The surface the binder covers on this target, a DUF2247 family protein from Erwinia amylovora, is an exposed loop flanked by helices. The loop offers a tyrosine, a methionine and several prolines, along with backbone groups free to hydrogen-bond. The helices add two glutamates, so greasy and acidic features lie close together. The binder is a nanobody, a single antibody domain that reaches its target mainly through three variable loops, CDR1, CDR2 and CDR3. Everything described here, structures and outcomes alike, is computed by a structure prediction model, and no experiment has tested it.

Target sequence: MKEICSGFEKENDATIKNKWLFIVLSWLWNNRDYFEDPLNEVEIIYSDFNYPSEIEGFVKYMPPSDEYAPSAHTQTENINHLMDNWKEYLEKKSAIFKV

Starting nanobody sequence: QVQLQESGGGLVQAGGSLRLSCAASGRTDDIRGMGWFRQAPGKEREFVAAINLRIGGTKYVDSVKGRFTISRDNSKNTVYLEMNSLKPEDTAVYYCGAMTPHSSGRVTPESVDYWGQGTQVTVSS

In silico complex, binder last:
């Protein structure tokens, strides 16, 4: 793989990848109404970014990382919880990256 | 309808290795997630490892990270759990679980749609 920015040496690939992850997930959030199931697109993004643990809270068919108990809720409530986690991620990252 | 059959359990000394298999049969094209759970005597069934079958993402409980590996063979509808550096604390009945698109979207014992019968793993000191 050819390094086109070797003279600028932004060496923390994880930081660059996390910024792009945020940008893509933010775009998808803002355009989610154009998708039949935007959480399916989140799964694809998760795979494309090599399974970043920080977004696992809103990836379908993964174990939960919070105290939410899916068995006590409907499928609609469980999906809405994933959407809430996605929104929370974007809000946290927006504060970090826009600063 | 999906049937899950575990195999590969047994007795092993601490530090040893085992490989569990879970063979899925029936209408397996509806399965979106599969995982391994375990239940020690007198304890609740706990999550061990899971794989999202659409995209291949995996997740492990912290106590097994670096020692256990979940993998799949989609052409055979089989998932595996490679267990290395086994400890007496790993002693349990290991269950394979599968979930379909109708479930809660997360992998928990309560969201699993199909269970295997379980296979005993016993780790002696």
């Amino acid at each position: 793989m050819k390094e086109i920015c070797s003279g600028f040496e932004k060496e923390n690939d994880a930081t660059i990848k996390n910024k792009w992850l945020f940008i893509v997930l933010s775009w998808l959030w803002n355009n989610r109404d154009y998708f039949e199931d935007p959480l399916n697109e989140v799964e694809i993004i998760y795979s494309d970014f090599n399974y970043p643990s920080e977004i696992e809270g809103f990836v379908k068919y993964m174990p939960p990382s919070d105290e939410y108990a899916p068995s006590a809720h409907t499928q609609t409530e469980n999906i809405n919880h994933l959407m809430d986690n996605w929104k929370e991620y974007l809000e946290k990252k927006s504060a970090i990256f826009k600063v | 309808q999906v049937q899950l059959q575990e195999s590969g359990g047994g007795l092993v000394q601490a530090g040893g290795s085992l490989r569990l298999s879970c063979a899925a049969s029936g209408r397996t094209d509806d399965i979106r997630g599969m995982g391994w759970f375990r239940q020690a005597p007198g304890k609740e069934r706990e999550f061990v490892a899971a794989i999202n079958l659409r995209i291949g993402g995996t997740k492990y409980v912290d106590s097994v990270k670096g020692r256990f590996t979940i993998s799949r063979d989609n052409s055979k509808n089989t998932v595996y759990l490679e267990m290395n550096s086994l400890k007496p604390e790993d002693t349990a009945v290991y269950y394979c679980g599968a979930m379909t698109p109708h479930s809660s979207g997360r992998v928990t014992p309560e969201s699993v749609d199909y269970w295997g019968q379980g296979t005993q793993v016993t780790v002696s000191s």

Residues are numbered sequentially along each chain as shown, not by an antibody scheme. In the starting model, the binder's CDR2 faces the target's helices: N52 and R54 both engage E43, I55 lies against E43, Y46 and S47, and K59 pairs with E56. CDR3 runs along the target's loop, with G105 and V107 making backbone-to-backbone hydrogen bonds to Y61 and M62. From CDR1, R32 rests on Y61. Each variant below changes one binder residue in the current lead, which at first is the starting design.

The first variant is I55F, in CDR2. I55 sits against the target's E43, Y46 and S47, and its backbone hydrogen-bonds to Y51. The replacement is predicted to be strongly deleterious, and the lead stays as it is. The model no longer settles on a placement it trusts, so F55 has no contacts worth reading. Phenylalanine is also nonpolar, so the likelier problem is its larger, flat ring in a space that isoleucine fills.

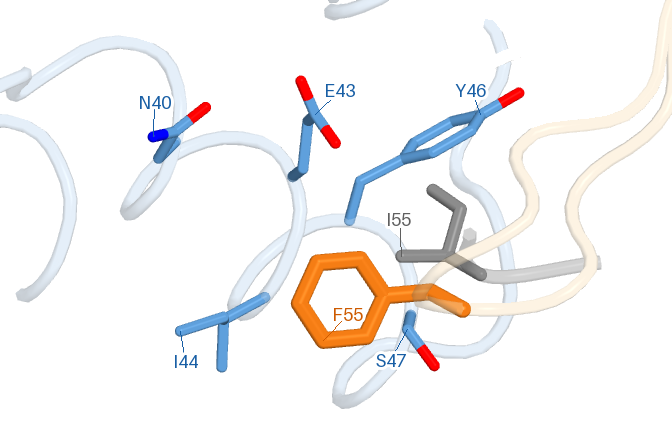
Close-up of I55F, with the old side chain in gray, the new one in orange and target residues N40, E43, I44, Y46 and S47 in blue. Dashes in these pictures mark polar contacts in a single prediction; the text counts only contacts that most of the models share.

Next comes K59F, near the end of CDR2. K59 forms a salt bridge with the target's E56 and lies against P63. This variant comes out behind in the prediction and is dropped. Again the model gives no dependable pose. Phenylalanine could in principle suit a proline, but it cannot pair with a glutamate, and that lost charge partner is the probable reason.

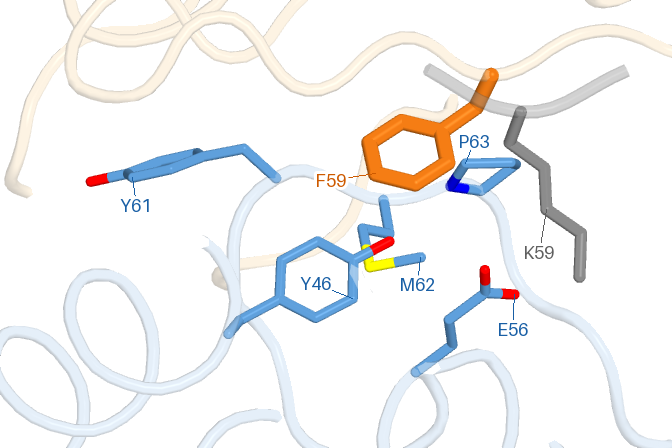
Close-up of K59F, with target residues Y46, E56, Y61, M62 and P63.

At position 52, also in CDR2, the replacement is N52I. N52 hydrogen-bonds to the side chain of the target's E43 and to the backbone of K60. Predicted affinity increases by a large margin, and N52I is carried forward as the current lead. I52 gives up both hydrogen bonds and lies against E43 and M62 instead. Nearby, the binder's R106 exchanges a hydrogen bond to the backbone of G57 for others to the backbones of V59 and M62, and also comes to rest on M62, while S104 leaves N78. A plausible reading is that a nonpolar side chain suits the neighborhood of M62 better than a polar one.

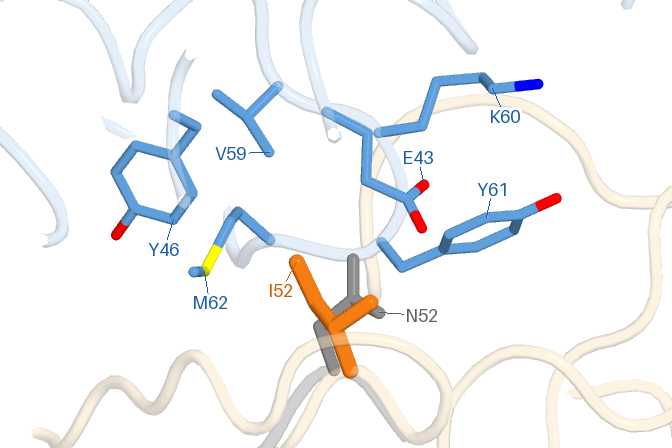
Close-up of N52I, with target residues E43, Y46, V59, K60, Y61 and M62.

R54L tests another CDR2 position. In the current lead, R54 makes a salt bridge with the target's E43, hydrogen-bonds to the backbone of N40 and lies along I44. The variant falls far behind in the prediction, and R54 stays. L54 finds no lasting contact with the target at all. Leucine is nonpolar and cannot answer the charge on E43, which probably matters more here than any affinity it might have for I44.

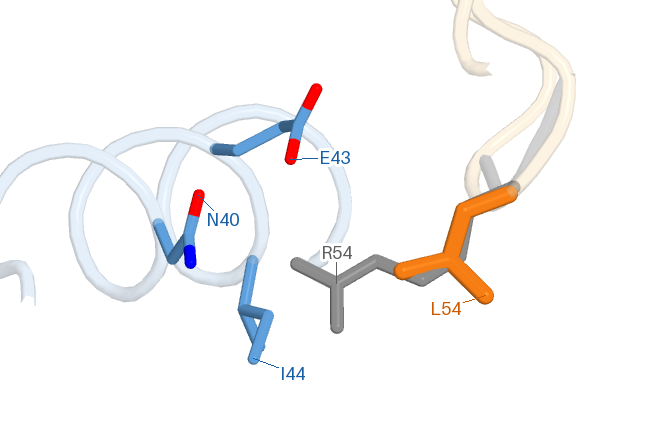
Close-up of R54L, with target residues N40, E43 and I44.

In CDR3, the replacement is R106Q. R106 is one of the busiest residues in the lead: its side chain hydrogen-bonds to the backbones of the target's E56, V59, M62 and P63, and it lies against M62, P64, P70 and L82. Even so, the change is predicted to be neutral, and the lead is kept. Q106 still rests on P63, P64 and L82 but makes none of those hydrogen bonds. The contacts alone would suggest a loss, so they do not explain this result.

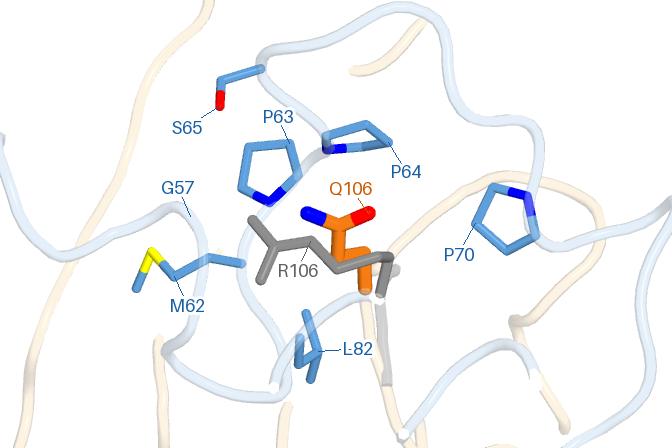
Close-up of R106Q, with target residues G57, M62, P63, P64, S65, P70 and L82.

One residue along, the variant is V107R. V107 touches the target's Y61 and M62 with its side chain and shares a backbone-to-backbone hydrogen bond with M62. Predicted affinity decreases sharply, and the valine remains. The model offers no placement firm enough to interpret. The likely difficulty is a long, charged side chain where a small nonpolar one had been resting on largely nonpolar neighbors.

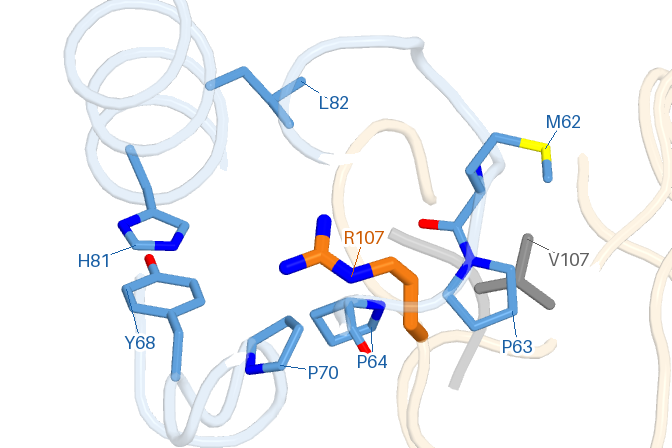
Close-up of V107R, with target residues M62, P63, P64, Y68, P70, H81 and L82.

S104Q changes a small CDR3 residue. S104 makes only slight contact with the target's K60, Y61 and I79. The variant is predicted to be deleterious, though not drastically so, and it is not adopted. Q104 makes equally light contact, now with Q75 and N78. It may be that the larger polar side chain takes up more room without earning a firm interaction, but the contacts offer little to go on.

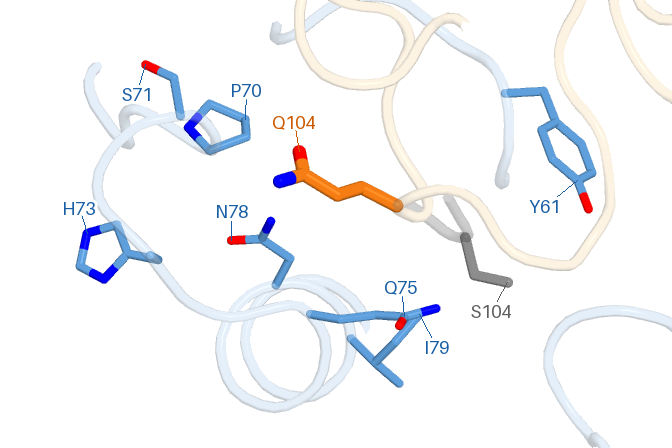
Close-up of S104Q, with target residues Y61, P70, S71, H73, Q75, N78 and I79.

Toward the end of CDR3, E110D shortens an acidic side chain while keeping its charge. E110 lies against the target's S71. The variant comes out behind in the prediction, and the lead is unchanged. Curiously, D110 stays against S71 and gains a hydrogen bond to it. The local contacts therefore point the other way from the outcome, and they leave it unexplained.

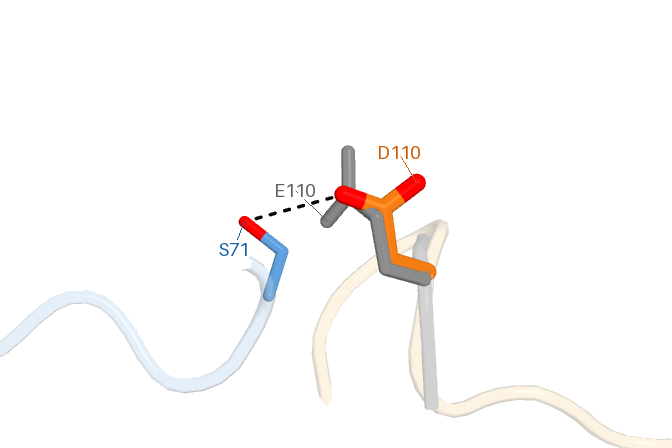
Close-up of E110D, with target residue S71.

The next variant, R32M, is in CDR1, where R32 rests on the target's Y61. It is predicted to be strongly deleterious, so R32 stays. No trustworthy pose emerges for M32. Arginine's positive charge can interact favorably with an aromatic ring, and methionine, though flexible and able to pack, carries no charge. That difference may be what counts.

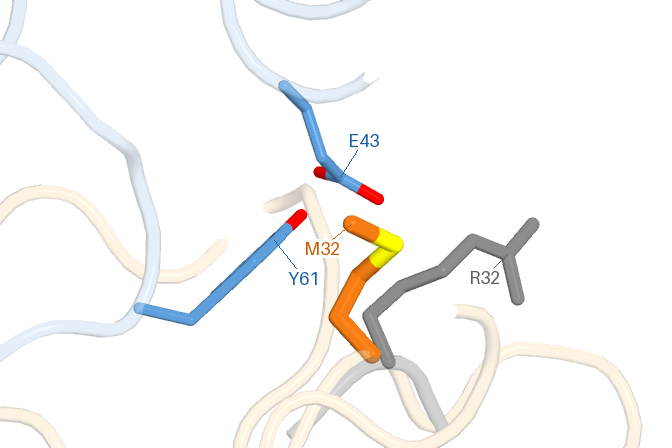
Close-up of R32M, the variant laid onto the earlier design's pose, with target residues E43 and Y61.

I52L returns to the position already changed from asparagine. I52 lies against the target's E43 and M62. The variant lands far behind the lead in the prediction, and I52 is retained. The model loses confidence in where the binder sits, so L52 has no contacts to compare. Leucine and isoleucine are equally nonpolar and nearly equal in size, but they branch at different points. The inference is that shape matters here as well as greasiness.

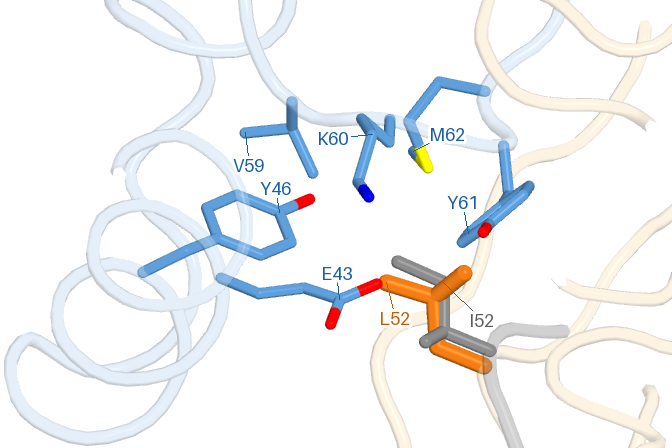
Close-up of I52L, with target residues E43, Y46, V59, K60, Y61 and M62.

P101L replaces a proline in CDR3 that only grazes the target's Y61. Predicted affinity decreases markedly, and the proline is kept. L101 grazes Y61 just as its predecessor did, and elsewhere S104 moves against Q75. With the direct contact essentially unchanged, the cause may lie within the binder: proline restricts the backbone in a way leucine does not, so the loop may hold its shape less well.

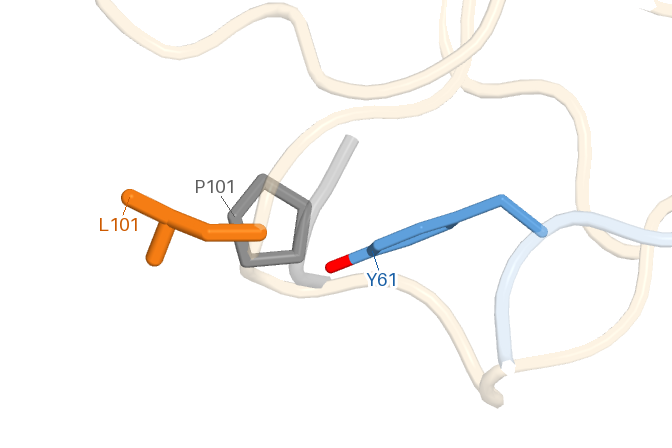
Close-up of P101L, with target residue Y61.

The neighboring variant is H102S. H102 meets the target through its backbone, which hydrogen-bonds to Q75. The replacement is predicted to be neutral, and the lead is left alone. S102 makes the same backbone hydrogen bond to Q75. That fits the outcome, since the contact does not depend on the side chain that was exchanged.

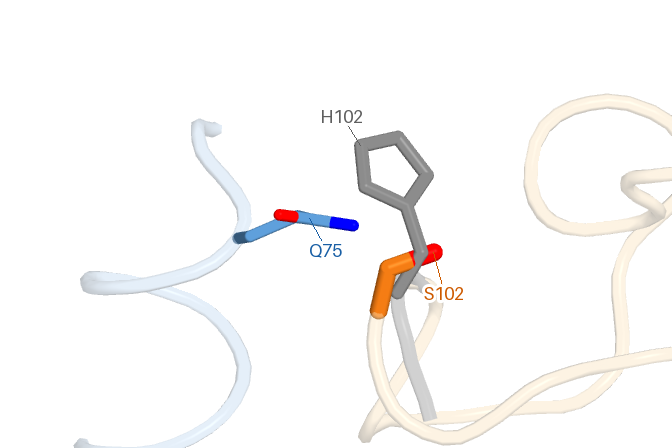
Close-up of H102S, with target residue Q75.

R106H revisits the arginine whose side chain hydrogen-bonds to the backbones of the target's E56, V59, M62 and P63 and which lies against M62, P64, P70 and L82. This variant, too, comes out level with the lead in the prediction and is not carried forward. H106 makes a single hydrogen bond, to the backbone of G57, and rests on M62, P63, P64 and L82, while I52 also reaches Y61. As with glutamine, much of the nonpolar contact survives, which may help offset the lost hydrogen bonds.

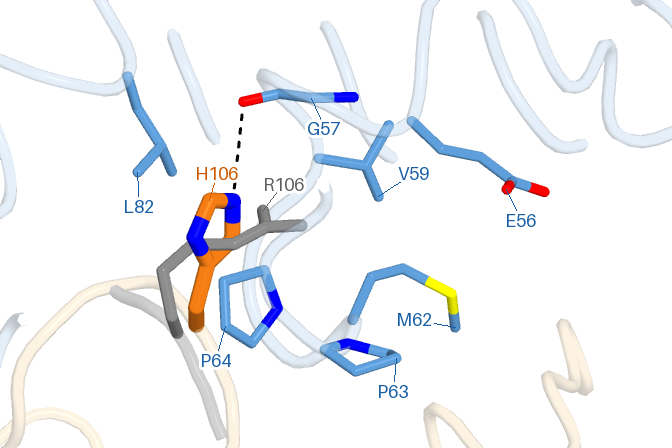
Close-up of R106H, with target residues E56, G57, V59, M62, P63, P64 and L82.

P101V puts a smaller nonpolar residue than leucine at the proline position, where P101 has only light contact with the target's Y61. The variant is predicted to be deleterious, and P101 stays in the lead. V101 has the same light contact with Y61. Nothing at the interface accounts for the drop, but lost backbone rigidity remains a reasonable suspicion, since valine lacks proline's ring just as leucine does.

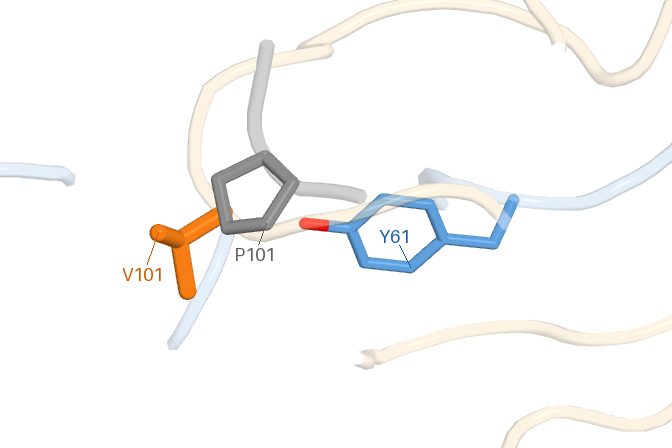
Close-up of P101V, with target residue Y61.

With G105R, a residue that has no side chain acquires a long, charged one. G105 shares a backbone-to-backbone hydrogen bond with the target's Y61. The variant is predicted to be strongly deleterious, and the glycine is retained. On paper R105 gains a good deal: it keeps that hydrogen bond, forms a salt bridge with D37 and lies against K60, Y61 and I79. Yet it also brings its positive charge close to that of K60, and R106 comes away from M62. Repulsion between the like charges is one likely cost.

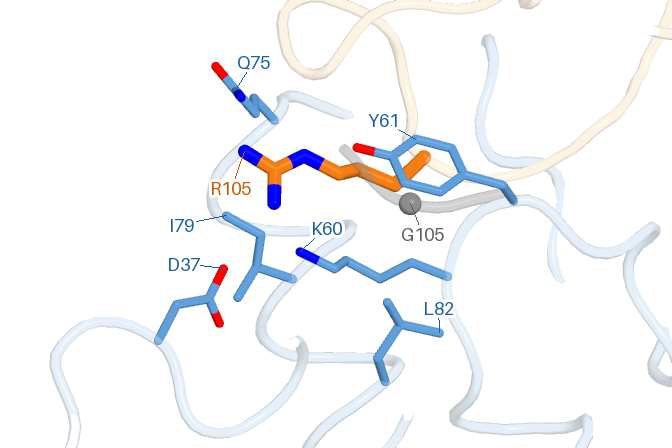
Close-up of G105R, with target residues D37, K60, Y61, Q75, I79 and L82.

V107G strips position 107 of its side chain. V107 rests on the target's Y61 and M62 and pairs with M62 backbone to backbone. Predicted affinity falls steeply, and the valine is kept. G107 only skims Y61, M62 and P63, and the backbone hydrogen bond is gone. The binder's R106 also loses its hydrogen bonds to the backbones of E56, V59 and M62, although S104 settles against N78. The simplest inference is that the nonpolar side chain at 107 helps hold this stretch of CDR3 on the loop.

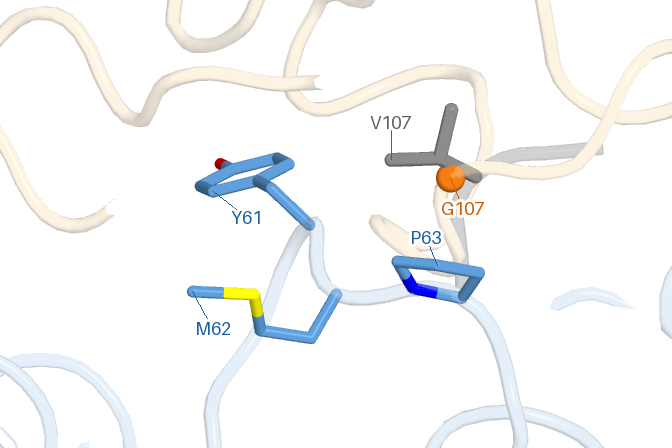
Close-up of V107G, with target residues Y61, M62 and P63.

S104R places a long, positively charged side chain where S104 only lightly touches the target's K60, Y61 and I79. The variant ends up far behind in the prediction, and the serine remains. R104 does find a partner, forming a salt bridge with D37 and lying against I79. These added contacts do not explain the loss. As with glutamine, the bulk of the new side chain may be the burden.

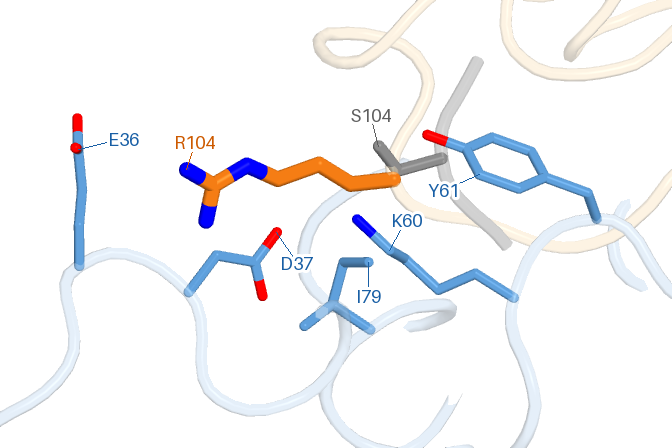
Close-up of S104R, with target residues E36, D37, K60, Y61 and I79.

V107I makes a modest change, to a slightly larger nonpolar side chain. V107 lies on the target's Y61 and M62 and shares the backbone-to-backbone hydrogen bond with M62. The variant comes out ahead in the prediction, by a plain margin, and becomes the current lead. I107 keeps those contacts and adds P63. Around it, I52 now also touches Y61, and R106 gains G57 but gives up P70. The extra nonpolar contact is the probable source of the benefit.

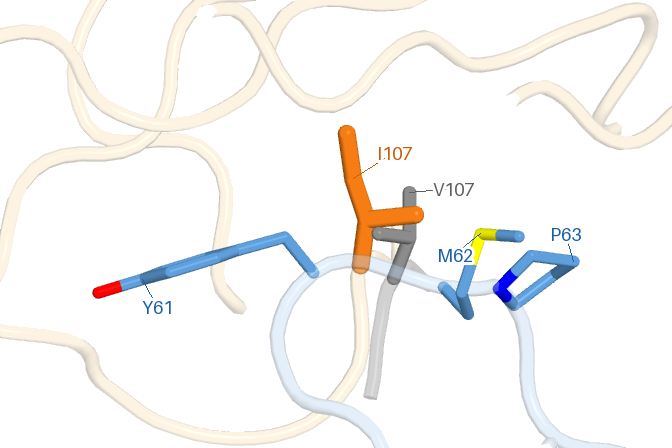
Close-up of V107I, with target residues Y61, M62 and P63.

The run ends here, and this lead is the best design overall. It differs from the starting nanobody by two replacements, N52I and V107I, and is predicted to be far better than that start, with a confidently modeled interface.

Final nanobody sequence: QVQLQESGGGLVQAGGSLRLSCAASGRTDDIRGMGWFRQAPGKEREFVAAIILRIGGTKYVDSVKGRFTISRDNSKNTVYLEMNSLKPEDTAVYYCGAMTPHSSGRITPESVDYWGQGTQVTVSS

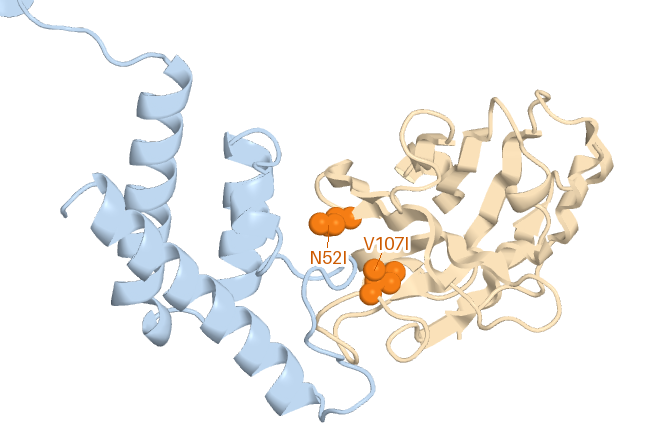
The whole final complex, with the target in pale blue, the binder in pale orange and the side chains that differ from the start shown as orange spheres.

What this target wants from a binder, as far as these predictions go, is a nonpolar center with charges matched around it. The center is the stretch of target loop from Y61 to P63. Binder positions 52 and 107 both meet it, and at both the predictions favor isoleucine. At 52 it is preferred to polar asparagine and also to leucine, so the shape of the side chain seems to count. At 107 it is preferred to valine, while glycine and arginine fare much worse, which argues for filling that spot with a nonpolar side chain and keeping charge out.

Around the center, the target's two glutamates call for positive partners. R54 pairs with E43 and K59 with E56, and the nonpolar replacement tried at each position is predicted to cost affinity. R32, resting on Y61, also appears worth keeping. I55 fits its place against Y46 and S47, where the larger phenylalanine is disfavored.

Some CDR3 positions seem to matter for reasons other than the contacts they make. P101 barely meets the target, yet both nonpolar substitutes are predicted to be worse, so its rigidity is best left alone. S104 and G105 are better small: a new salt bridge with D37 rescues neither S104R nor G105R, a reminder that an added contact is not automatically a gain. E110 is preferred to aspartate, though the contacts do not say why.

Two positions leave more freedom. R106 tolerates glutamine or histidine despite its many contacts, and H102, which hydrogen-bonds through its backbone, tolerates serine. F47, M99 and T108 also touch the target in the final model, but none was varied, so their importance remains open. The predictions thus favor isoleucine at 52 and 107, positive charge at 54 and 59, and small residues at 104 and 105. They advise against bulk or charge added merely to reach one more partner.